Designing a minibinder against an NlpE C-terminal OB domain-containing protein

The target was an NlpE C-terminal OB domain-containing protein from an unclassified Agarivorans.

Target sequence: MPYRYYSLLCTLISISSLVSCAPQTSPIKGSFVFGHEAREFIPCGGEALWWQAEPLVTAELLEYYRANIAKPYQAIYVTVQGERLAAQVDGFASEYPAVFEINRVIDWQLTVPSNCQSPQY

Starting binder sequence: NPAERWRDHLNAPGTGPEQELREMYAQIAFEIDVMIAENEVELYILQRLLAQEQAQGQEEAAAETQREIEEVEAIIAALKRLNRYYVRLAMAV

Folding the sequences together gives this model.
């Protein structure tokens, strides 16, 4: 008797929804500026974002940046992984439409390629 | 957007002395930003060391680490004020 309807019993709720972690995104290339008041990341062809990171994530990049830029606050070209966060409501970051949290720095170079230039870069 | 403001200001037409002064203040501000970043790495390392010392019951070591944290925090705060001062000078030229 129960074997005829057992196939209908398997559609039940109780799924652990805690599985969703922040998905790791594909690497993003863009221009990068460092400064206390000038933390800008502009994905190629995209809009300017404020960036933030845990100190060790960007430490080697910032050592390279300091040692190699020719002018203060010069933009360089980076390849990073991270996620877009909601805009901040105050502080320097509030001038940007969103915040980009850098989780990993993959590569860098001084010259921003012409195919990565934003209109007002 | 802030990077555009920096770019526009650094490229603004000016005389040789004005341009040189602007660049000098910008370079000073940038060197201070580098010092801030270096100290923020130190602070992160100390905070992790403190957590380890506390977890291991190392009370005397933790107290010393806490004092070092407070010193680095004070240095960072002073550097941020100095950075803002020189950023303002650079933008005024």
């Amino acid at each position: 008797m129960p074997y005829r309807y057992y196939s209908l019993l398997c559609t039940l709720i109780s799924i652990s929804s805690l599985v969703s972690c922040a998905p790791q995104t594909s690497p993003i290339k863009g221009s990068f500026v460092f400064g206390h008041e000038a933390r800008e990341f502009i994905p190629c062809g995209g809009e300017a974002l404020w960036w933030q990171a845990e100190p060790l994530v960007t430490a080697e990049l910032l050592e390279y940046y300091r040692a190699n830029i020719a002018k203060p606050y010069q933009a360089i070209y980076v390849t990073v992984q991270g996620e877009r966060l909601a805009a901040q409501v105050d502080g320097f970051a509030s001038e940007y439409p969103a915040v980009f949290e850098i989780n990993r720095v993959i590569d860098w170079q001084l010259t921003v390629p012409s195919n990565c230039q934003s209109p007002q870069y | 957007n802030p990077a555009e403001r920096w770019r526009d200001h650094l490229n603004a037409p000016g005389t040789g002395p004005e341009q040189e002064l602007r660049e000098m203040y910008a370079q000073i501000a940038f060197e201070i930003d580098v010092m801030i970043a270096e100290n923020e790495v130190e602070l992160y390392i100390l905070q992790r060391l403190l957590a380890q010392e506390q977890a291991q019951g190392q009370e005397e070591a933790a107290a010393e680490t806490q004092r070092e944290i407070e010193e680095v925090e004070a240095i960072i705060a002073a550097l941020k004020r100095l950075n803002r001062y020189y950023v303002r000078l650079a933008m005024a030229v």

All structures and outcomes described here were computed from predicted models of the binding interface, not measured.

The first variant changed binder glutamate 38 to asparagine, glutamate 40 to tryptophan and arginine 84 to histidine. Carrying these mutations, the binder formed a predicted interaction that about matched that of the starting design. Trp40 lay against target Arg39 where Glu40 had made a salt bridge, His84 replaced a salt bridge to target Glu37 with a hydrogen bond, and Asn38 made no lasting contact. The mutations were not kept.

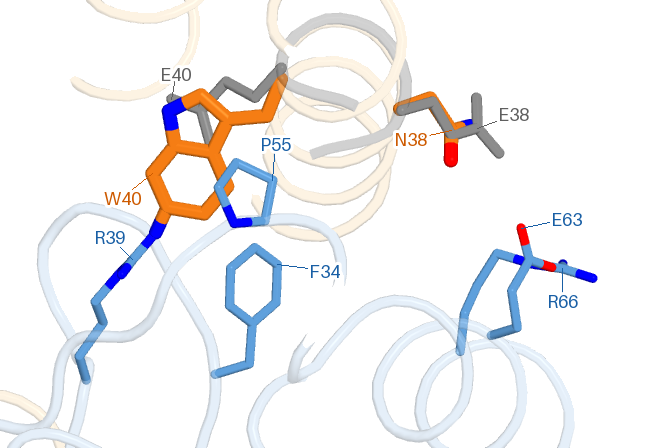
Binder glutamate 40 to tryptophan and glutamate 38 to asparagine near target Arg39 and Arg66, with old side chains gray, new ones orange and target residues blue. Each close-up shows one of several predicted models, with close polar atoms joined by dashes; the text follows the consensus of the predictions, so the two can differ.

The binder was next altered by changing aspartate 33 to histidine, in its second helix. Its modelled grip was thereby loosened. Aspartate had hydrogen-bonded to target Tyr73 and the backbone of target His36, whereas histidine bonded to the backbone of target Gly35. Binder Ala29 and Phe30 also lost their backbone hydrogen bonds to Tyr73, suggesting that the small carboxylate supported a wider network.

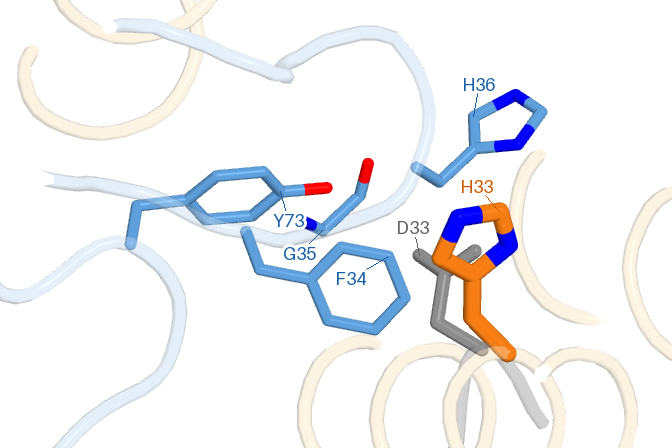
Binder aspartate 33 to histidine, with target Phe34, Gly35, His36 and Tyr73.

In predicted binding, the phenylalanine 30 to arginine variant was severely impaired. This second-helix ring had nestled among target Tyr65, Arg66, Ile69, Pro72 and Tyr73. The variant could not be placed reliably on the target, so its contacts were unknown. A positive charge probably suited neither the largely nonpolar pocket nor the arginine lining it.

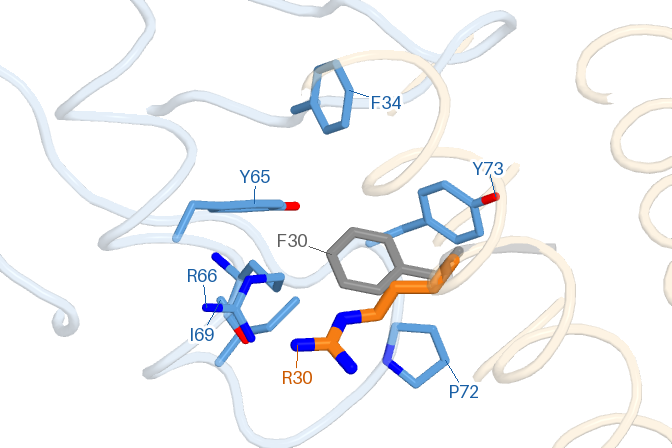
Binder phenylalanine 30 to arginine, laid onto the earlier pose among target Tyr65, Arg66, Ile69, Pro72 and Tyr73.

Another variant combined aspartate 33 to lysine, glutamate 38 to proline and arginine 84 to lysine. Its expected affinity trailed far behind that of the starting design, and no dependable bound arrangement emerged. Lysine reversed the charge at binder position 33, and proline could have distorted the second helix, but the loss could not be assigned to any one mutation.

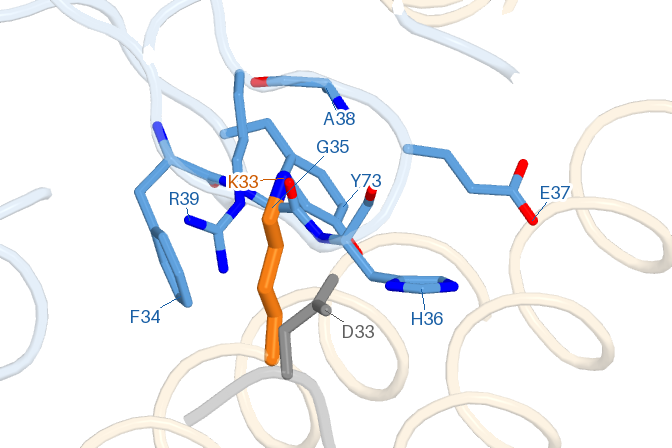
Binder aspartate 33 to lysine, laid onto the earlier pose near target Gly35, His36 and Tyr73.

Carrying arginine 5 to glutamine in its first helix, the binder was predicted to hold the target about as well as before. Arginine had only grazed target Glu95, and glutamine found no steady partner, so there was apparently little to lose. The starting design remained the best so far.

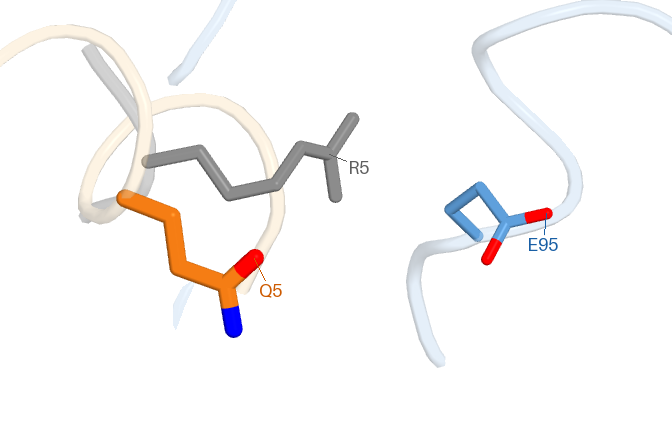
Binder arginine 5 to glutamine, with target Glu95.

The binder was then altered by changing aspartate 33 to tyrosine, and its computed grip was greatly loosened. Like histidine, tyrosine bonded to the backbone of target Gly35 in place of the aspartate's bonds to target His36 and Tyr73. The backbone bonds from binder Ala29 and Phe30 to Tyr73 vanished again. Both rings still lay against the target loop, so packing alone seemed unable to replace the aspartate's hydrogen bonds.

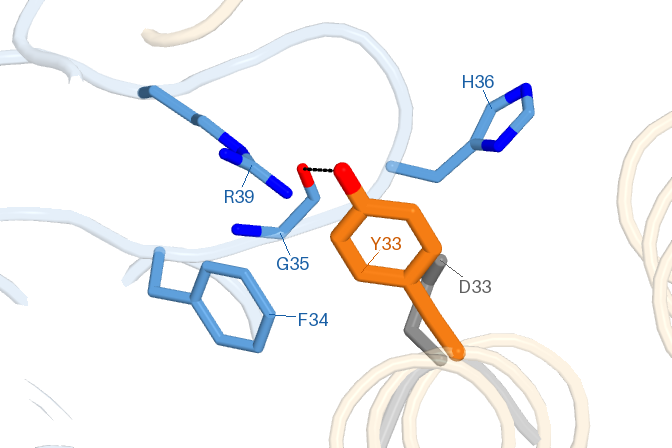
Binder aspartate 33 to tyrosine, with target Phe34, Gly35, His36 and Arg39.

In modelled binding, the glutamine 27 to lysine variant was essentially unchanged. Either side chain only brushed target Pro72 from the second helix, and the added charge found no partner. Glutamine was retained.

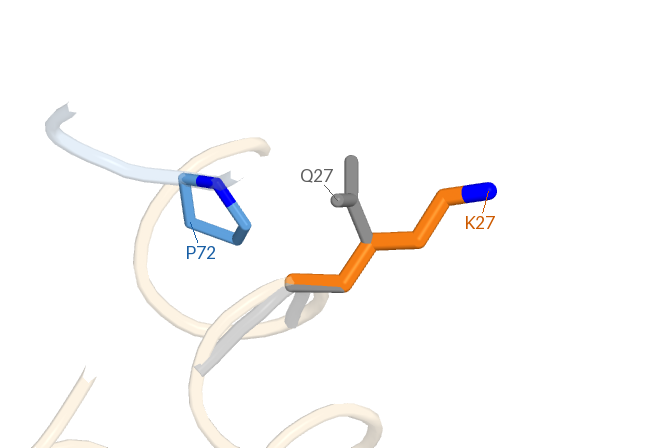
Binder glutamine 27 to lysine, beside target Pro72.

The next variant changed glutamate 4 to arginine, glutamate 38 to tryptophan and arginine 67 to glutamate, one in each binder helix. The predicted affinity they conferred exceeded that of the starting design. Both original glutamates had hardly reached the target. Now Arg4 rested on target Tyr121, while Trp38 lay against target Arg66 and hydrogen-bonded to target Glu63, a pairing that suits the broad face and NH group of an indole. Binder position 67 made no steady contact either way. No single mutation could be credited, and all three were carried forward.

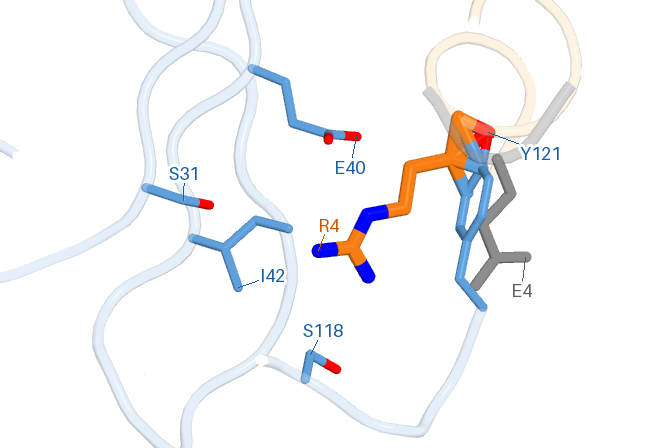
Binder glutamate 4 to arginine, with target Glu40, Ile42 and Tyr121.

Carrying valine 34 to methionine in its second helix, the binder formed a stronger predicted interaction than the best design so far. Valine had contacted target Arg66, and methionine reached target Phe34 as well, probably because its longer, flexible side chain filled more nonpolar space. Binder Val41 also settled onto target Pro55, although the recently gained contacts with target Tyr121 and Glu63 disappeared. Methionine was kept.

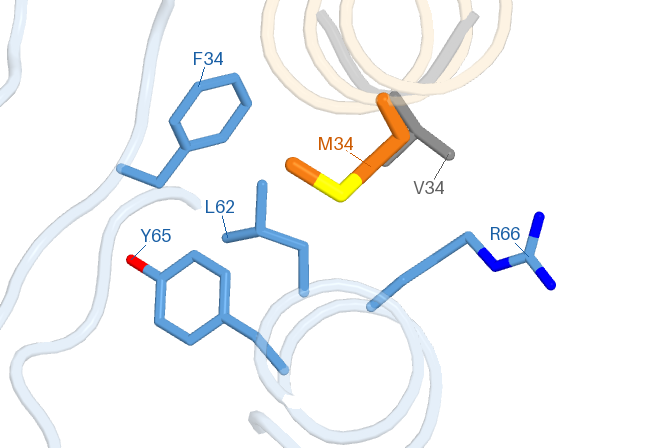
Binder valine 34 to methionine, with target Phe34, Leu62, Tyr65 and Arg66.

That binder was altered by changing methionine 34 to arginine, which sharply loosened its modelled grip. Arginine still touched target Arg66 but no longer target Phe34, and binder Val41 came away from target Pro55. Length alone therefore seemed insufficient: the site appeared to prefer a nonpolar chain, and a positive charge beside Arg66 may have been repelled.

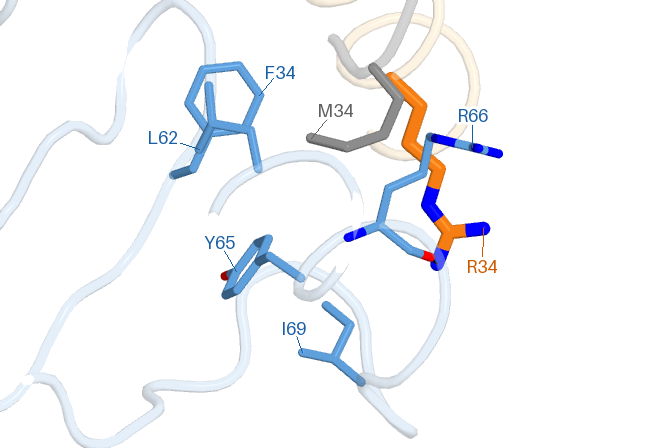
Binder methionine 34 to arginine, with target Phe34, Tyr65 and Arg66.

Binding-wise, the glutamate 67 to arginine variant was predicted to be about unchanged. It restored the original third-helix residue, and neither side chain engaged the target consistently. This suggested that the earlier gain from three simultaneous mutations had come from binder position 4, position 38 or both. Glu67 stayed.

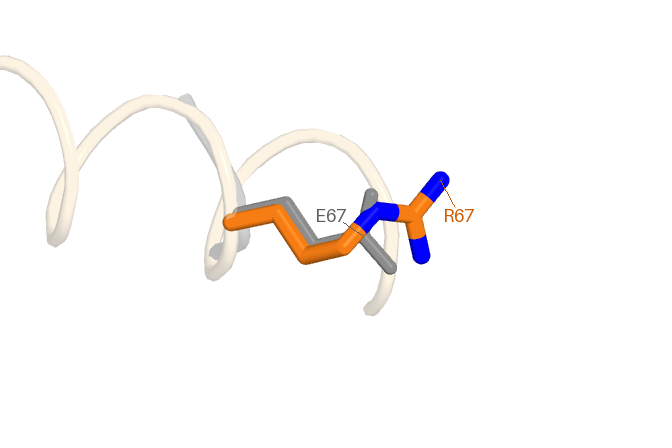
Binder glutamate 67 to arginine, with no target residue near enough to be drawn.

The computed affinity conferred by tyrosine 44 to phenylalanine roughly equalled that of the best design so far. Both rings, on the binder's second helix, covered target Pro55 and Leu56, and phenylalanine also touched target Glu54. The hydroxyl thus appeared dispensable, but tyrosine was retained.

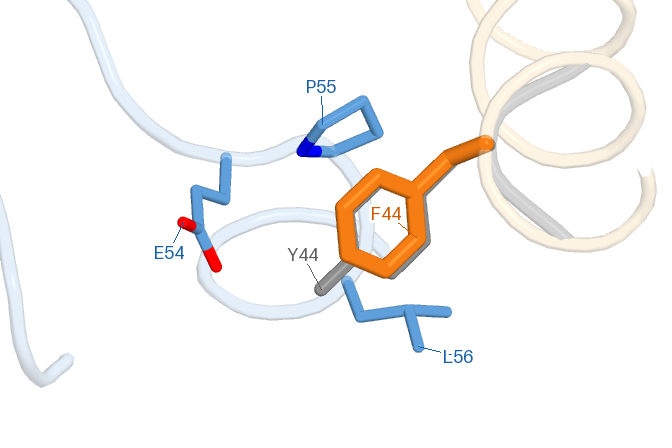
Binder tyrosine 44 to phenylalanine, with target Glu54, Pro55 and Leu56.

Carrying tryptophan 6 to leucine in its first helix, the binder formed a stronger modelled interaction than the best design so far. Leucine preserved the contact with target Tyr73 while its neighbors changed partners. Binder Arg5 gained a salt bridge to target Glu95, and binder Arg7 exchanged a salt bridge to target Glu40 for a hydrogen bond to the Tyr73 backbone. The smaller side chain may have let the helix seat more favorably. Leucine was carried forward.

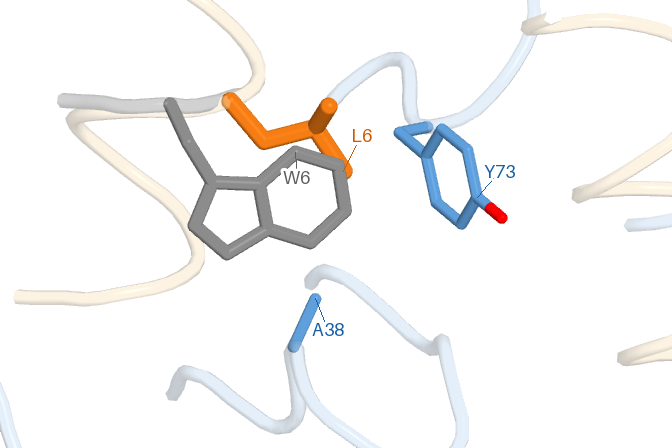
Binder tryptophan 6 to leucine, with target Ala38 and Tyr73.

The binder was next altered by changing arginine 7 to phenylalanine, and its predicted grip was loosened. Arginine had stretched along target Val33, Tyr73 and Ala75 while bonding to the Tyr73 backbone. Phenylalanine touched target Tyr73 and Gln74, but its ring could not donate that hydrogen bond, a likely part of the cost. Binder Asn1 also lost its contacts with target Glu95 and Tyr96.

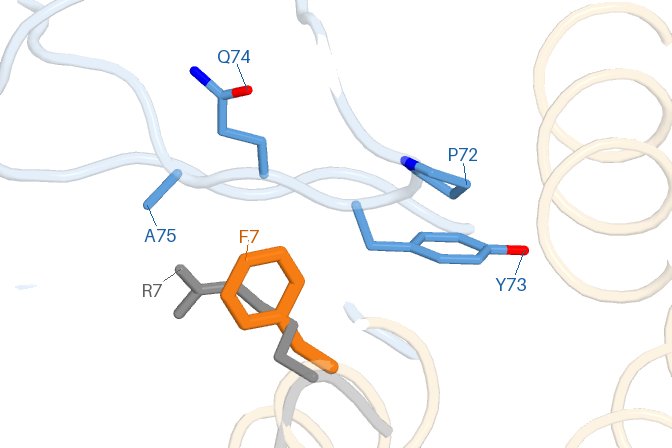
Binder arginine 7 to phenylalanine, with target Pro72, Tyr73, Gln74 and Ala75.

In expected binding, the glutamate 40 to threonine variant was effectively unchanged. Threonine, on the binder's second helix, sat against target Pro55, which glutamate had only skimmed. The added contact apparently mattered little, and the mutation was not adopted.

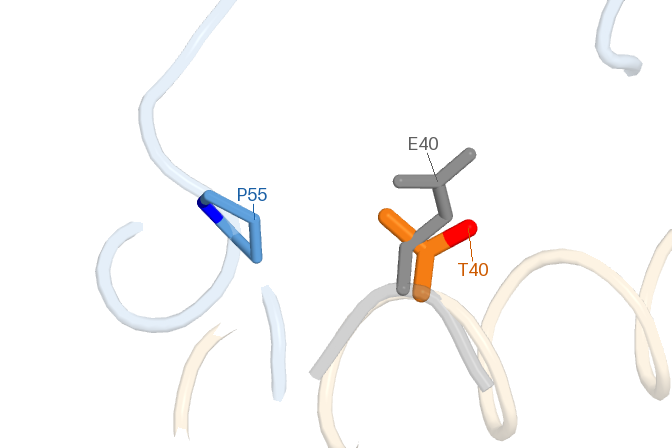
Binder glutamate 40 to threonine, beside target Pro55.

The predicted affinity conferred by asparagine 83 to arginine, in the binder's third helix, trailed that of the best design so far. Asparagine had lightly touched target His36, Glu37 and Tyr73, whereas arginine pressed against the first two. New polar contacts appeared elsewhere, but binder Ala29 lost its backbone hydrogen bond to Tyr73. The extra bulk may have disturbed that region.

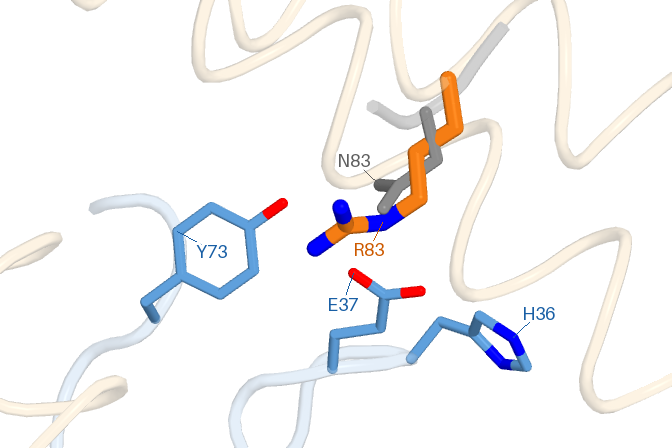
Binder asparagine 83 to arginine, with target His36, Glu37 and Tyr73.

Carrying asparagine 1 to glutamine, arginine 5 to histidine and isoleucine 36 to threonine, the binder formed a weaker computed interaction than the best design so far. At the N-terminus, Gln1 kept a backbone hydrogen bond to target Glu95 but no longer lay against target Tyr96. His5 lacked the salt bridge to Glu95, and Thr36, in the second helix, gave up a faint contact with target His36. Binder Arg7 also lost its bond to the target Tyr73 backbone. Any of these losses could have contributed.

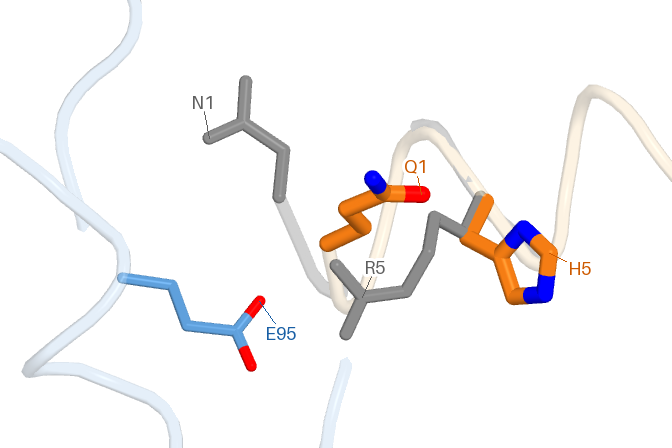
Binder asparagine 1 to glutamine and arginine 5 to histidine, with target Glu95.

The binder was also altered by changing glutamate 40 to aspartate, lysine 80 to arginine and arginine 84 to histidine. Its modelled grip stayed much as it was. Asp40 met target Pro55, Arg80 leaned on target His36 as lysine had, and His84 turned a glancing contact with target Glu37 into packing and a hydrogen bond. The contacts did not explain the absence of a gain, and the mutations were not kept.

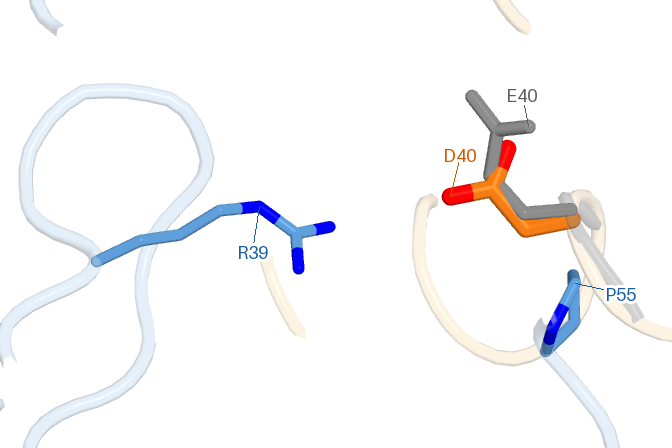
Binder glutamate 40 to aspartate, with target Arg39 and Pro55.

The best design overall carried glutamate 4 to arginine, tryptophan 6 to leucine, valine 34 to methionine, glutamate 38 to tryptophan and arginine 67 to glutamate. It was predicted to bind far better than the starting design, and its interface was modelled with confidence.

Final binder sequence: NPARRLRDHLNAPGTGPEQELREMYAQIAFEIDMMIAWNEVELYILQRLLAQEQAQGQEEAAAETQEEIEEVEAIIAALKRLNRYYVRLAMAV

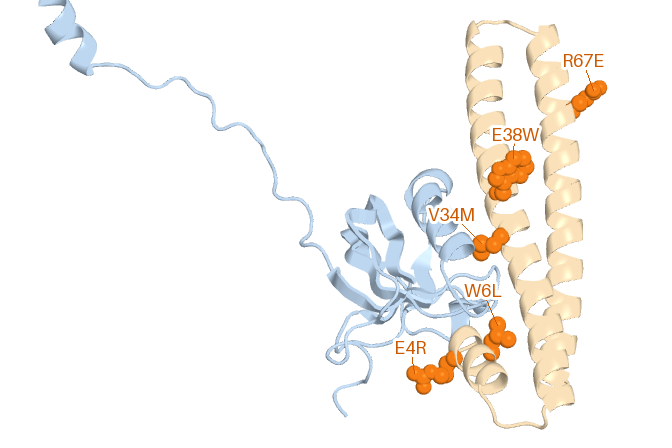
The whole final complex, with the target pale blue, the binder pale orange and side chains that differ from the start as orange spheres.

The predictions favored a binder whose second helix anchored it around target Phe34, His36 and Tyr73. That meant an aromatic ring at binder position 30 for the pocket beside Tyr73, a small hydrogen-bonding aspartate at 33, and a long nonpolar methionine at 34. Farther along, either tyrosine or phenylalanine at 44 covered target Pro55 and Leu56.

On the first helix, the models preferred leucine to tryptophan at 6, and arginine at 7 to bond with the target Tyr73 backbone. Binder Asn1 and Arg5 near target Glu95, like Arg4 and Trp38, were supported only by variants with combined mutations. Binder positions 27, 40 and 67 tolerated the single substitutions tried. The predictions argued against arginine at 30, 34 or 83, phenylalanine at 7 and bulky rings at 33, and more generally against changes that cost the backbone hydrogen bonds involving target Tyr73.